Mutating a minibinder against a CutC homolog

An isoleucine sat in a loop between a helix and a strand of the target, a bacterial copper homeostasis protein CutC homolog, and the starting minibinder approached it from two sides. All structures and binding effects here are computed estimates that only experiments could confirm.

Target: MRSPKRGGLTPSLGVLKSVRQRVTIPVHPIIRPRGGDFCYSDGEFAAILEDVRTVRELGFPGLVTGVLDVDGNVDMPRMEKIMAAAGPLAVTFHRAFDMCANPLYTLNNLAELGIARY

Starting binder: HFFEADIDEKTGKVVVEFAAGNNPMTVKAKVKRGIKKVKRLARKVANASDEESFDLFMELLELLNELSQ

A model of the two together, with the target as the first chain:
Amino acid sequence: MRSPKRGGLTPSLGVLKSVRQRVTIPVHPIIRPRGGDFCYSDGEFAAILEDVRTVRELGFPGLVTGVLDVDGNVDMPRMEKIMAAAGPLAVTFHRAFDMCANPLYTLNNLAELGIARY
Amino acid sequence: HFFEADIDEKTGKVVVEFAAGNNPMTVKAKVKRGIKKVKRLARKVANASDEESFDLFMELLELLNELSQ
Repeated sequence: MRSPKRGGLTPSLGVLKSVRQRVTIPVHPIIRPRGGDFCYSDGEFAAILEDVRTVRELGFPGLVTGVLDVDGNVDMPRMEKIMAAAGPLAVTFHRAFDMCANPLYTLNNLAELGIARY
Repeated sequence: HFFEADIDEKTGKVVVEFAAGNNPMTVKAKVKRGIKKVKRLARKVANASDEESFDLFMELLELLNELSQ
């Protein structure tokens, strides 16, 4: 159990814009619509997709996110939609890996998606 | 708040993960000099109160930006 209580939600638009205005180094915002688990409702997932698009439009080089299914495995269909929305952005699957039921299976699934892991 | 930094003095690579309150993000930078200054400011961020942590993190980002040029 590496970091079960690490918190913070998607940075506000104001914070995202401020970072883009003040630095050019590669910053990857973390997209997380609520605390708790990473098995999201359809509405919460729609919000994730909108935040991915916003981060992309603001010009960030990458982002961090992760979505699990009800069994605690990587939600492959939803992650594919995230990858499509992110386009050229680097996508990292950081927080949800700590919550996965099967880490080796998860590493294989992330490799199939082309996701960097920190 | 949450703050972790991995600073490789041999390569100048800096990886920071920050999640204070509502502003989680990660940063990768490669600094050309000033590692001691980066380490001192990173320690300040790590020890910061929740009230101070965001402003100190932004100072660290700006320092990394300067030293990566």

That residue, target Ile25, met both the third strand and the second helix of the 69-residue binder. The strand paired with the target's backbone at Pro26, His28 and Ile30, while the helix lay across target Val15, Val19, Arg22 and Val23. Each design was compared with its parent, the best design up to that point.

1. If G21Y was introduced, binding was predicted to weaken. Binder Gly21 sat in a loop that grazed target Gly7, Gly8 and Leu9. The mutant had no reliable pose to inspect, but glycine allows turns that other residues resist, and tyrosine may have strained the loop.

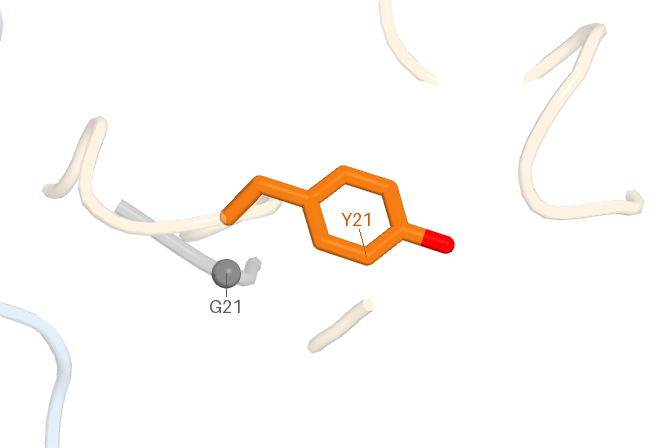
G21Y is shown with the old side chain in gray and the new in orange; target residues, blue in these close-ups, are too distant to be drawn here. Here and below, any dashes link polar atoms that lie close in one sampled model; some don't hold up in repeat predictions, and the text doesn't count them.

2. When S68E was applied, modelled contact with the target weakened. Binder Ser68, in the tail after the second helix, had only brushed target Ile25. Glutamate added length and charge beside a nonpolar side chain, but its placement was uncertain and the cause remained open.

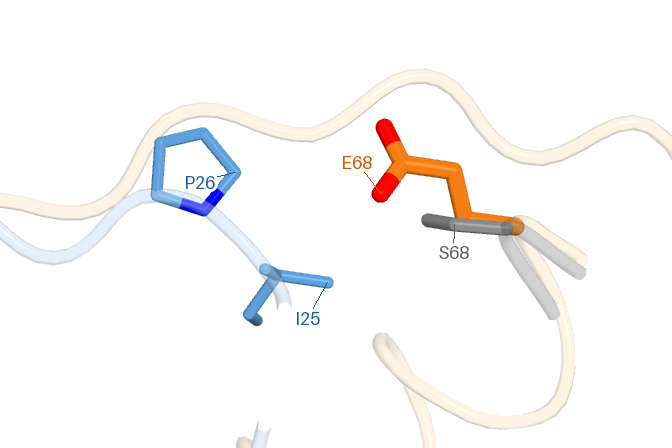
S68E is shown beside target Ile25 and Pro26.

3. For the binder carrying E4W+E17S+V27F+M58Q, predicted association was disfavored relative to the parent. Binder Glu4 and Glu17, on the first two strands, had formed salt bridges with target Arg6. Binder Val27 had rested on target Ile25 and Val27, and binder Met58 on target Val19 and Arg22. Both charges and both nonpolar contacts were altered together, so blame could not be assigned.

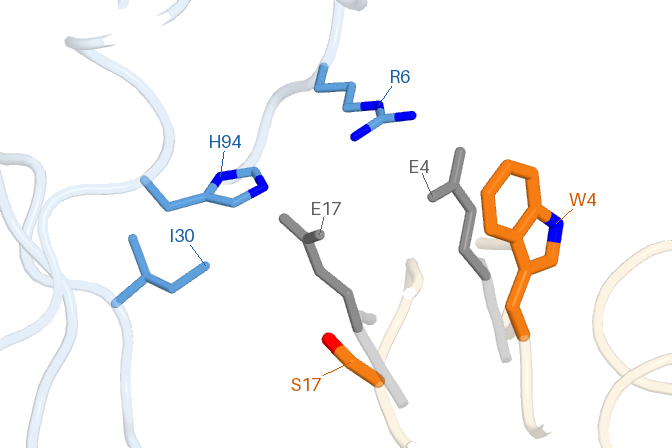
E4W and E17S are overlaid on the parent's pose near target Arg6, Ile30 and His94.

4. With F2W+F54I, computed binding suffered. Binder Phe2, on the first strand, had leaned on target Arg6, and binder Phe54, on the second helix, on target Val15. One ring grew and the other gave way to a shorter, branched side chain. Either might have spoiled the fit, and no dependable pose distinguished them.

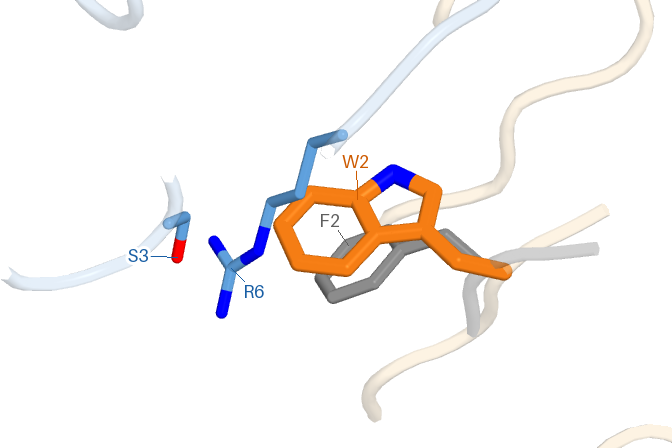
F2W is overlaid on the parent's pose near target Ser3 and Arg6.

5. P24I+F54M+M58T+Q69S was a probable impairment. Binder Pro24, on the third strand, had nestled among target Gly8, Leu9, Pro11 and Ile30, while the terminal binder Gln69 hardly reached target Thr24. Replacing binder Phe54 and Met58 may have thinned the cover over target Val15 and Val19, though no mutation was isolated.

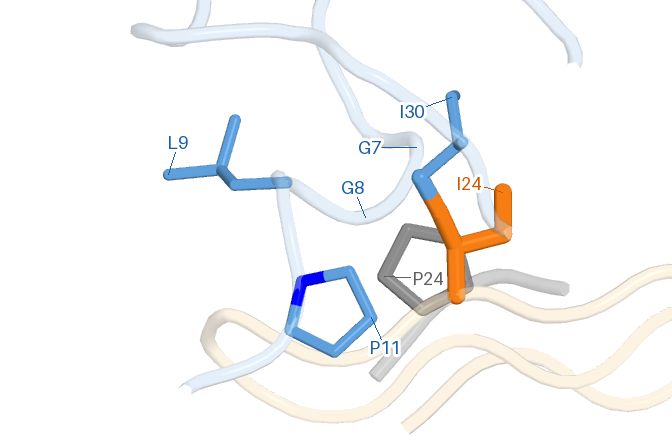
P24I is shown among target Gly7, Gly8, Leu9, Pro11 and Ile30.

6. If S68D was introduced, binding was expected to weaken. Like glutamate in design 2, aspartate replaced the binder serine near target Ile25 and left the complex poorly defined. Neither acid helped this parent, but so faint an original contact did not explain why.

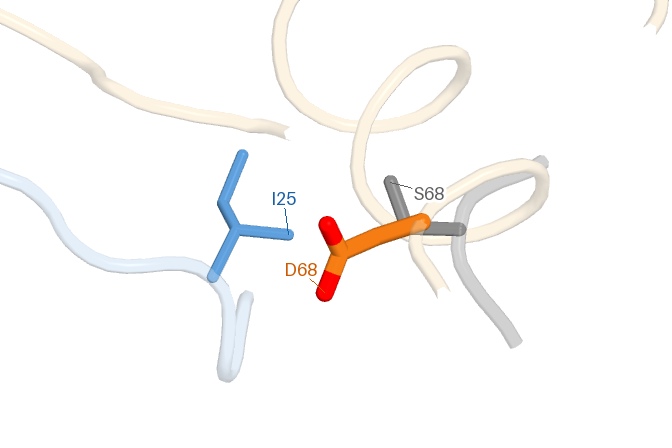
S68D is shown beside target Ile25.

7. When E17M+N65R was applied, predicted contact weakened. Binder Glu17 had paired with target Arg6 and hydrogen-bonded to target His94. Binder Asn65, on the second helix, had hydrogen-bonded to target Thr24 and to the backbone there and at Ile25. Methionine could not form a salt bridge, and arginine was probably too long to reproduce the amide's bonds.

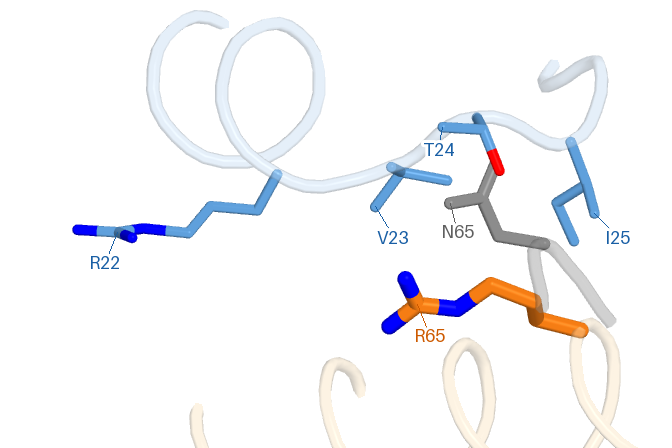
N65R is shown near target Arg22, Val23, Thr24 and Ile25.

8. For the binder carrying L61K, modelled association was less favorable than the parent's. Binder Leu61, on the second helix, lay at the edge of contact with target Val23 and Ile25. No trustworthy pose emerged, but a charge between nonpolar surfaces would plausibly be costly, especially near target Arg22.

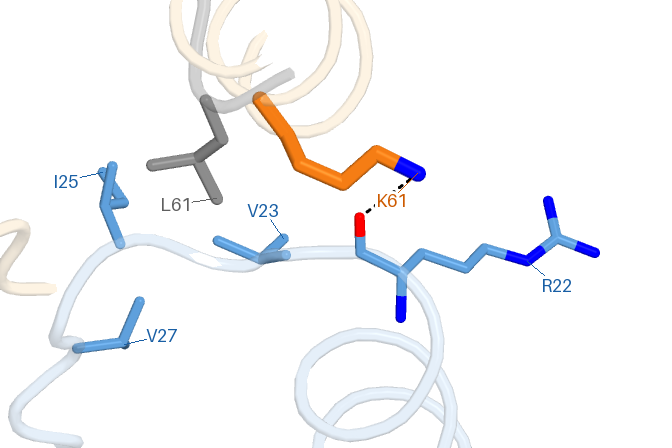
L61K is shown near target Arg22, Val23, Ile25 and Val27.

9. As for F2W+F54N+L61E+L64A, predicted binding suffered. Besides enlarging the ring beside target Arg6, this design removed three large nonpolar side chains from the binder's second helix, which had faced target Val15, Val23 and Ile25. Stripping that face was a likely cause, although the complex was too uncertain to confirm it.

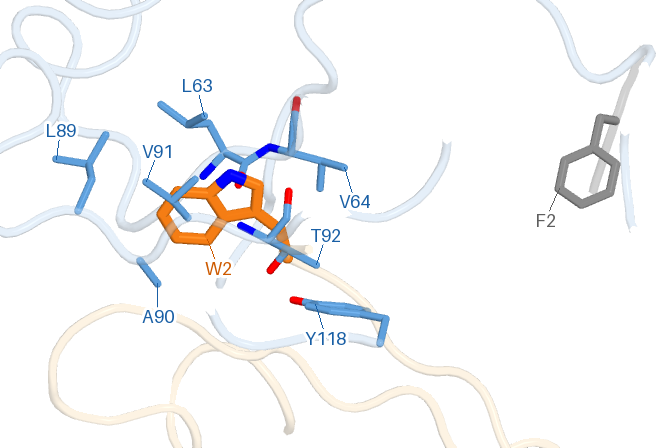
F2W is overlaid on the parent's pose, with target residues including Leu63, Val64 and Tyr118.

10. N22L+M58N probably impaired binding. Binder Asn22 had skimmed the target loop from Gly8 to Pro11, and leucine made that binder loop position nonpolar. At binder position 58, asparagine was shorter and more polar than methionine, so it may have covered target Val19 and Arg22 less well.

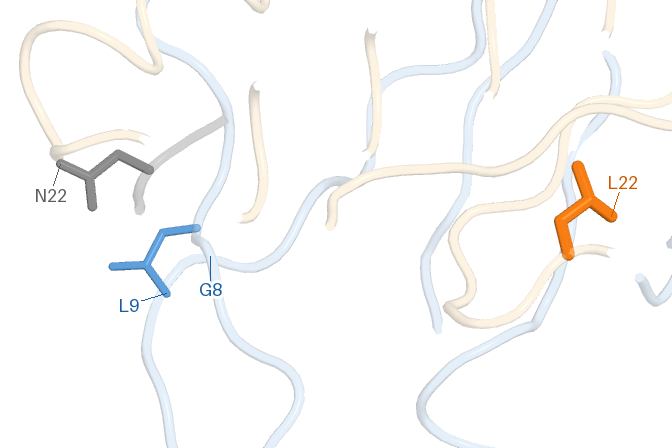
N22L is overlaid on the parent's pose beside target Gly8 and Leu9.

11. If N22M+E62A was introduced, binding was predicted to decline. Alanine removed the carboxylate with which binder Glu62, on the second helix, had paired with target Arg22. Methionine again made binder position 22 nonpolar. Without a credible pose or single mutants, the two effects were inseparable.

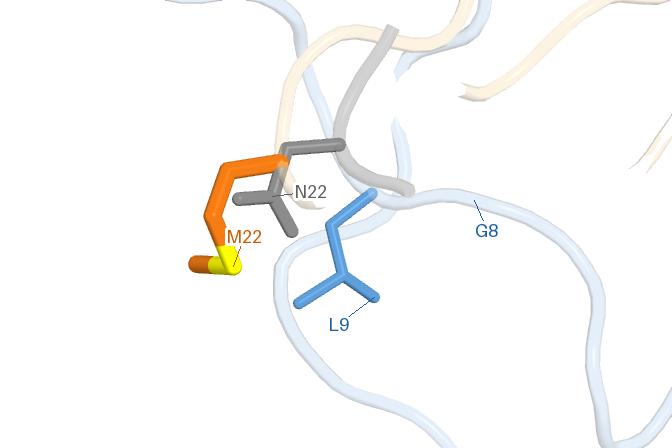
N22M is shown beside target Gly8 and Leu9.

12. When N65M was applied, computed contact weakened. Methionine could in principle cover target Val23 and Ile25, but it lacked the amide that had bonded to target Thr24 and the adjoining backbone. As a lone mutation, it suggested that this position needed more than nonpolar bulk.

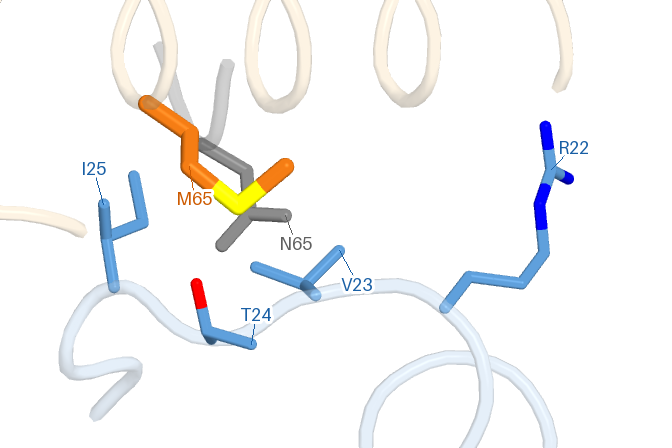
N65M is shown near target Arg22, Val23, Thr24 and Ile25.

13. For the binder carrying N22D+P24G, predicted association was strongly favored over the parent. Binder Asp22 now rested against target Leu9. Binder Gly24 gave up proline's packing but kept the backbone hydrogen bond to target Ile30 and added one to target Leu9. Proline has no backbone NH to donate, so glycine plausibly completed the strand pairing, although neither mutation was tested alone. This design became the parent.

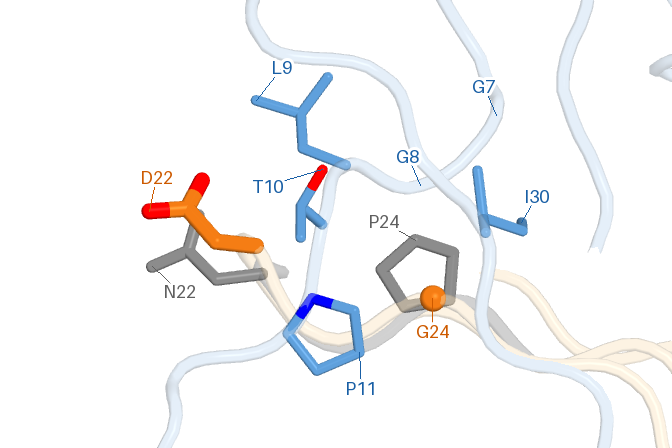
P24G and N22D are shown with target Gly7 to Pro11 and Ile30.

14. With L61M, modelled binding suffered greatly. Methionine pressed on target Val23 and Ile25, which leucine had only grazed, and binder Phe2 reached target Gly7. However, binder Asn65 lost its contact with target Val23 and its bonds to the backbone of target Thr24 and Ile25. The longer side chain seemed to gain packing by displacing a more valuable neighbor.

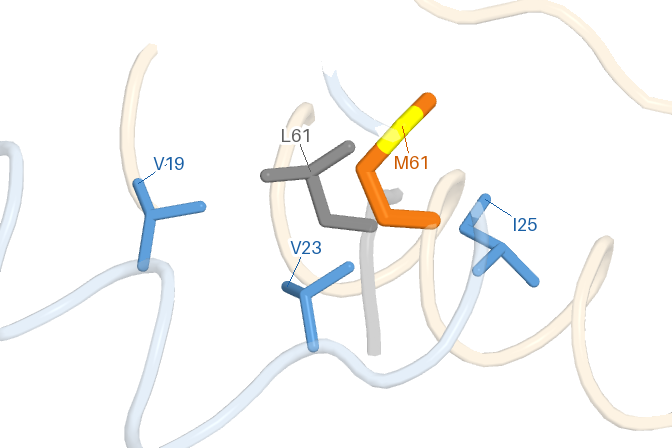
L61M is shown against target Val19, Val23 and Ile25.

15. E4Q+S68Q was a probable setback. In this parent, binder Glu4 formed a salt bridge with target Arg95, whereas neutral glutamine scarcely reached Arg6 or Arg95. Binder Gln68 made firmer contact with target Ile25 than serine had. That gain may have been too small to repay the lost charge pair.

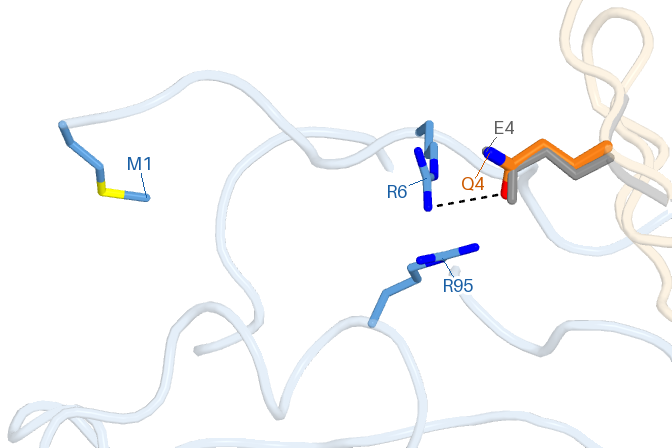
E4Q is shown near target Met1, Arg6 and Arg95.

16. If E4M+E17W+D22L+N65F was introduced, binding was expected to weaken sharply. The mutations removed both binder glutamates then paired with target Arg95, the aspartate against target Leu9, and the amide bonded to the target's Thr24 and Ile25. Nonpolar replacements could not supply that polar network, which may explain why no convincing pose was found.

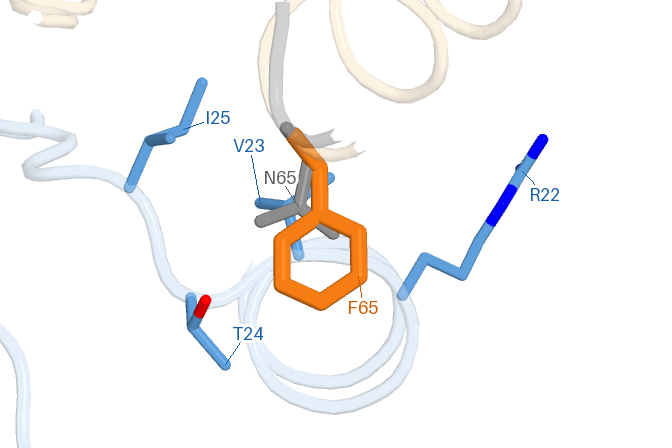
N65F is overlaid on the parent's pose near target Arg22, Val23, Thr24 and Ile25.

17. When G24S+N65D was applied, predicted contact weakened greatly. Binder Ser24 kept both backbone bonds and added packing on target Gly8 and Ile30. Binder Asp65 still bonded to target Thr24 but lost the backbone of target Ile25, perhaps because a carboxylate cannot donate a hydrogen bond. Binder Lys28 also lost its backbone bond to target Pro26. Extra packing from binder Thr26 and Leu61 evidently did not compensate, and either mutation could have been responsible.

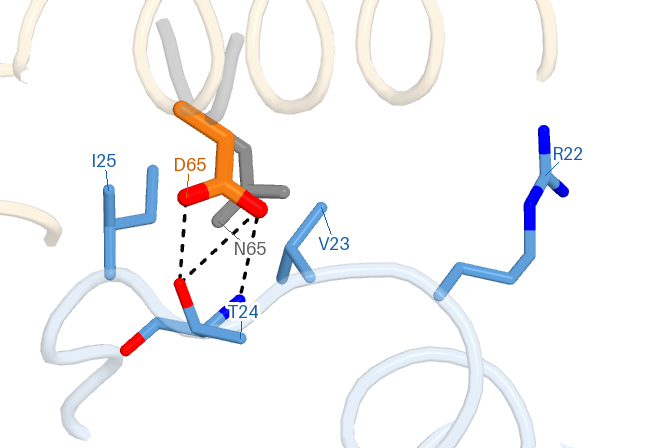
N65D is shown near target Arg22, Val23, Thr24 and Ile25.

18. For the binder carrying K28H, computed association was favored over the parent. On the binder's third strand, histidine kept the backbone bond to target Pro26 and laid its ring against target Pro26 and His28. A flat ring probably suited that surface better than a flexible lysine. Binder Leu61 also reached target Val19, while binder Asn23 lost a bond to the backbone of target Ser12. This design became the parent.

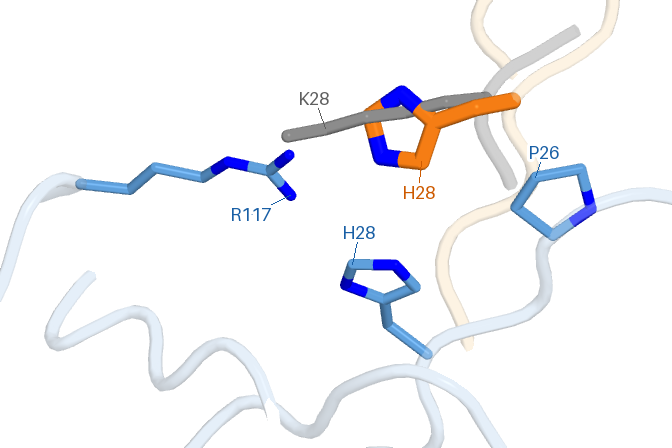
K28H is shown with target Pro26, His28 and Arg117.

19. With E17Y+A19E+H28Y+S68D, predicted binding improved. Binder Tyr17 gave up glutamate's salt bridge, in this parent to target Arg6, and made no lasting contact. On the same strand, binder Glu19 went beyond alanine's contact with target Gly7, packing on Gly8 and Ile30, bonding to the Gly8 backbone and pairing with Arg95. Binder Tyr28 kept histidine's contacts and added packing and a hydrogen bond with target Arg117. Binder Asp68 and Leu61 settled on target Ile25 and Val23, respectively, while binder Ala29 left Ile25. S68D had fared worse alone in design 6, so it may have been a passenger or depended on its context. All four mutations were kept, with none individually credited.

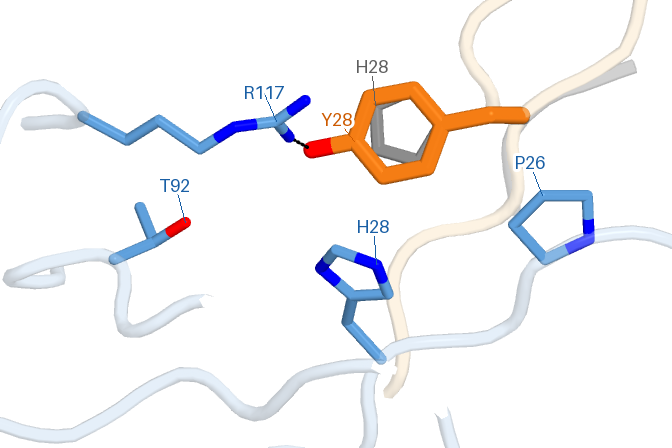
H28Y is shown with target Pro26, His28, Thr92 and Arg117.

Design 19 was the best overall, with a confidently modelled interface and far better predicted binding than the start. It differed from the starting binder by E17Y+A19E+N22D+P24G+K28Y+S68D.

Final binder: HFFEADIDEKTGKVVVYFEAGDNGMTVYAKVKRGIKKVKRLARKVANASDEESFDLFMELLELLNELDQ

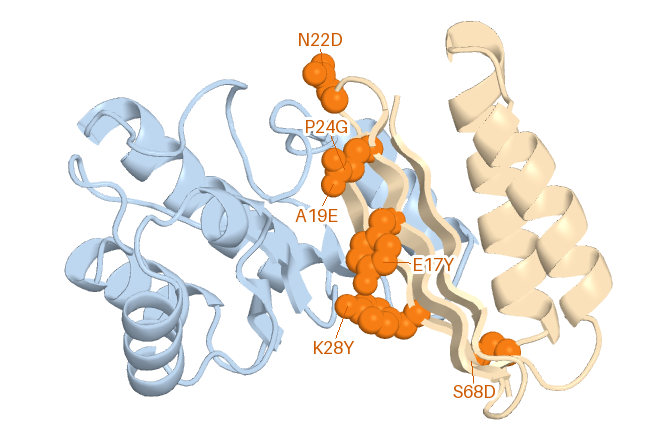
The final complex is shown with the target in pale blue, the binder in pale orange and side chains that differ from the start as orange spheres.

The predictions favored a binder strand running from position 24 to 28, backbone-paired with target Leu9, Ile30, His28 and Pro26. The best designs had glycine at binder position 24, with its backbone NH free, and nonpolar Met25 and Val27 covering target Val19, Ile25 and Val27. An aromatic ring suited binder position 28, where tyrosine also reached target Arg117. A glutamate at binder position 19 joined the target's glycine loop and Arg95, though its contribution was not isolated.

Along the binder's helix, the predictions favored keeping Phe54, Met58 and Leu61 over target Val15, Val19 and Val23, Glu62 opposite target Arg22, and Asn65 bonded to the backbone at target Thr24 and Ile25. They argued against tyrosine at binder position 21, charge or a longer side chain at 61, and replacing the amide at 65. Added packing was not favored when it came at the cost of hydrogen bonds to the target's backbone.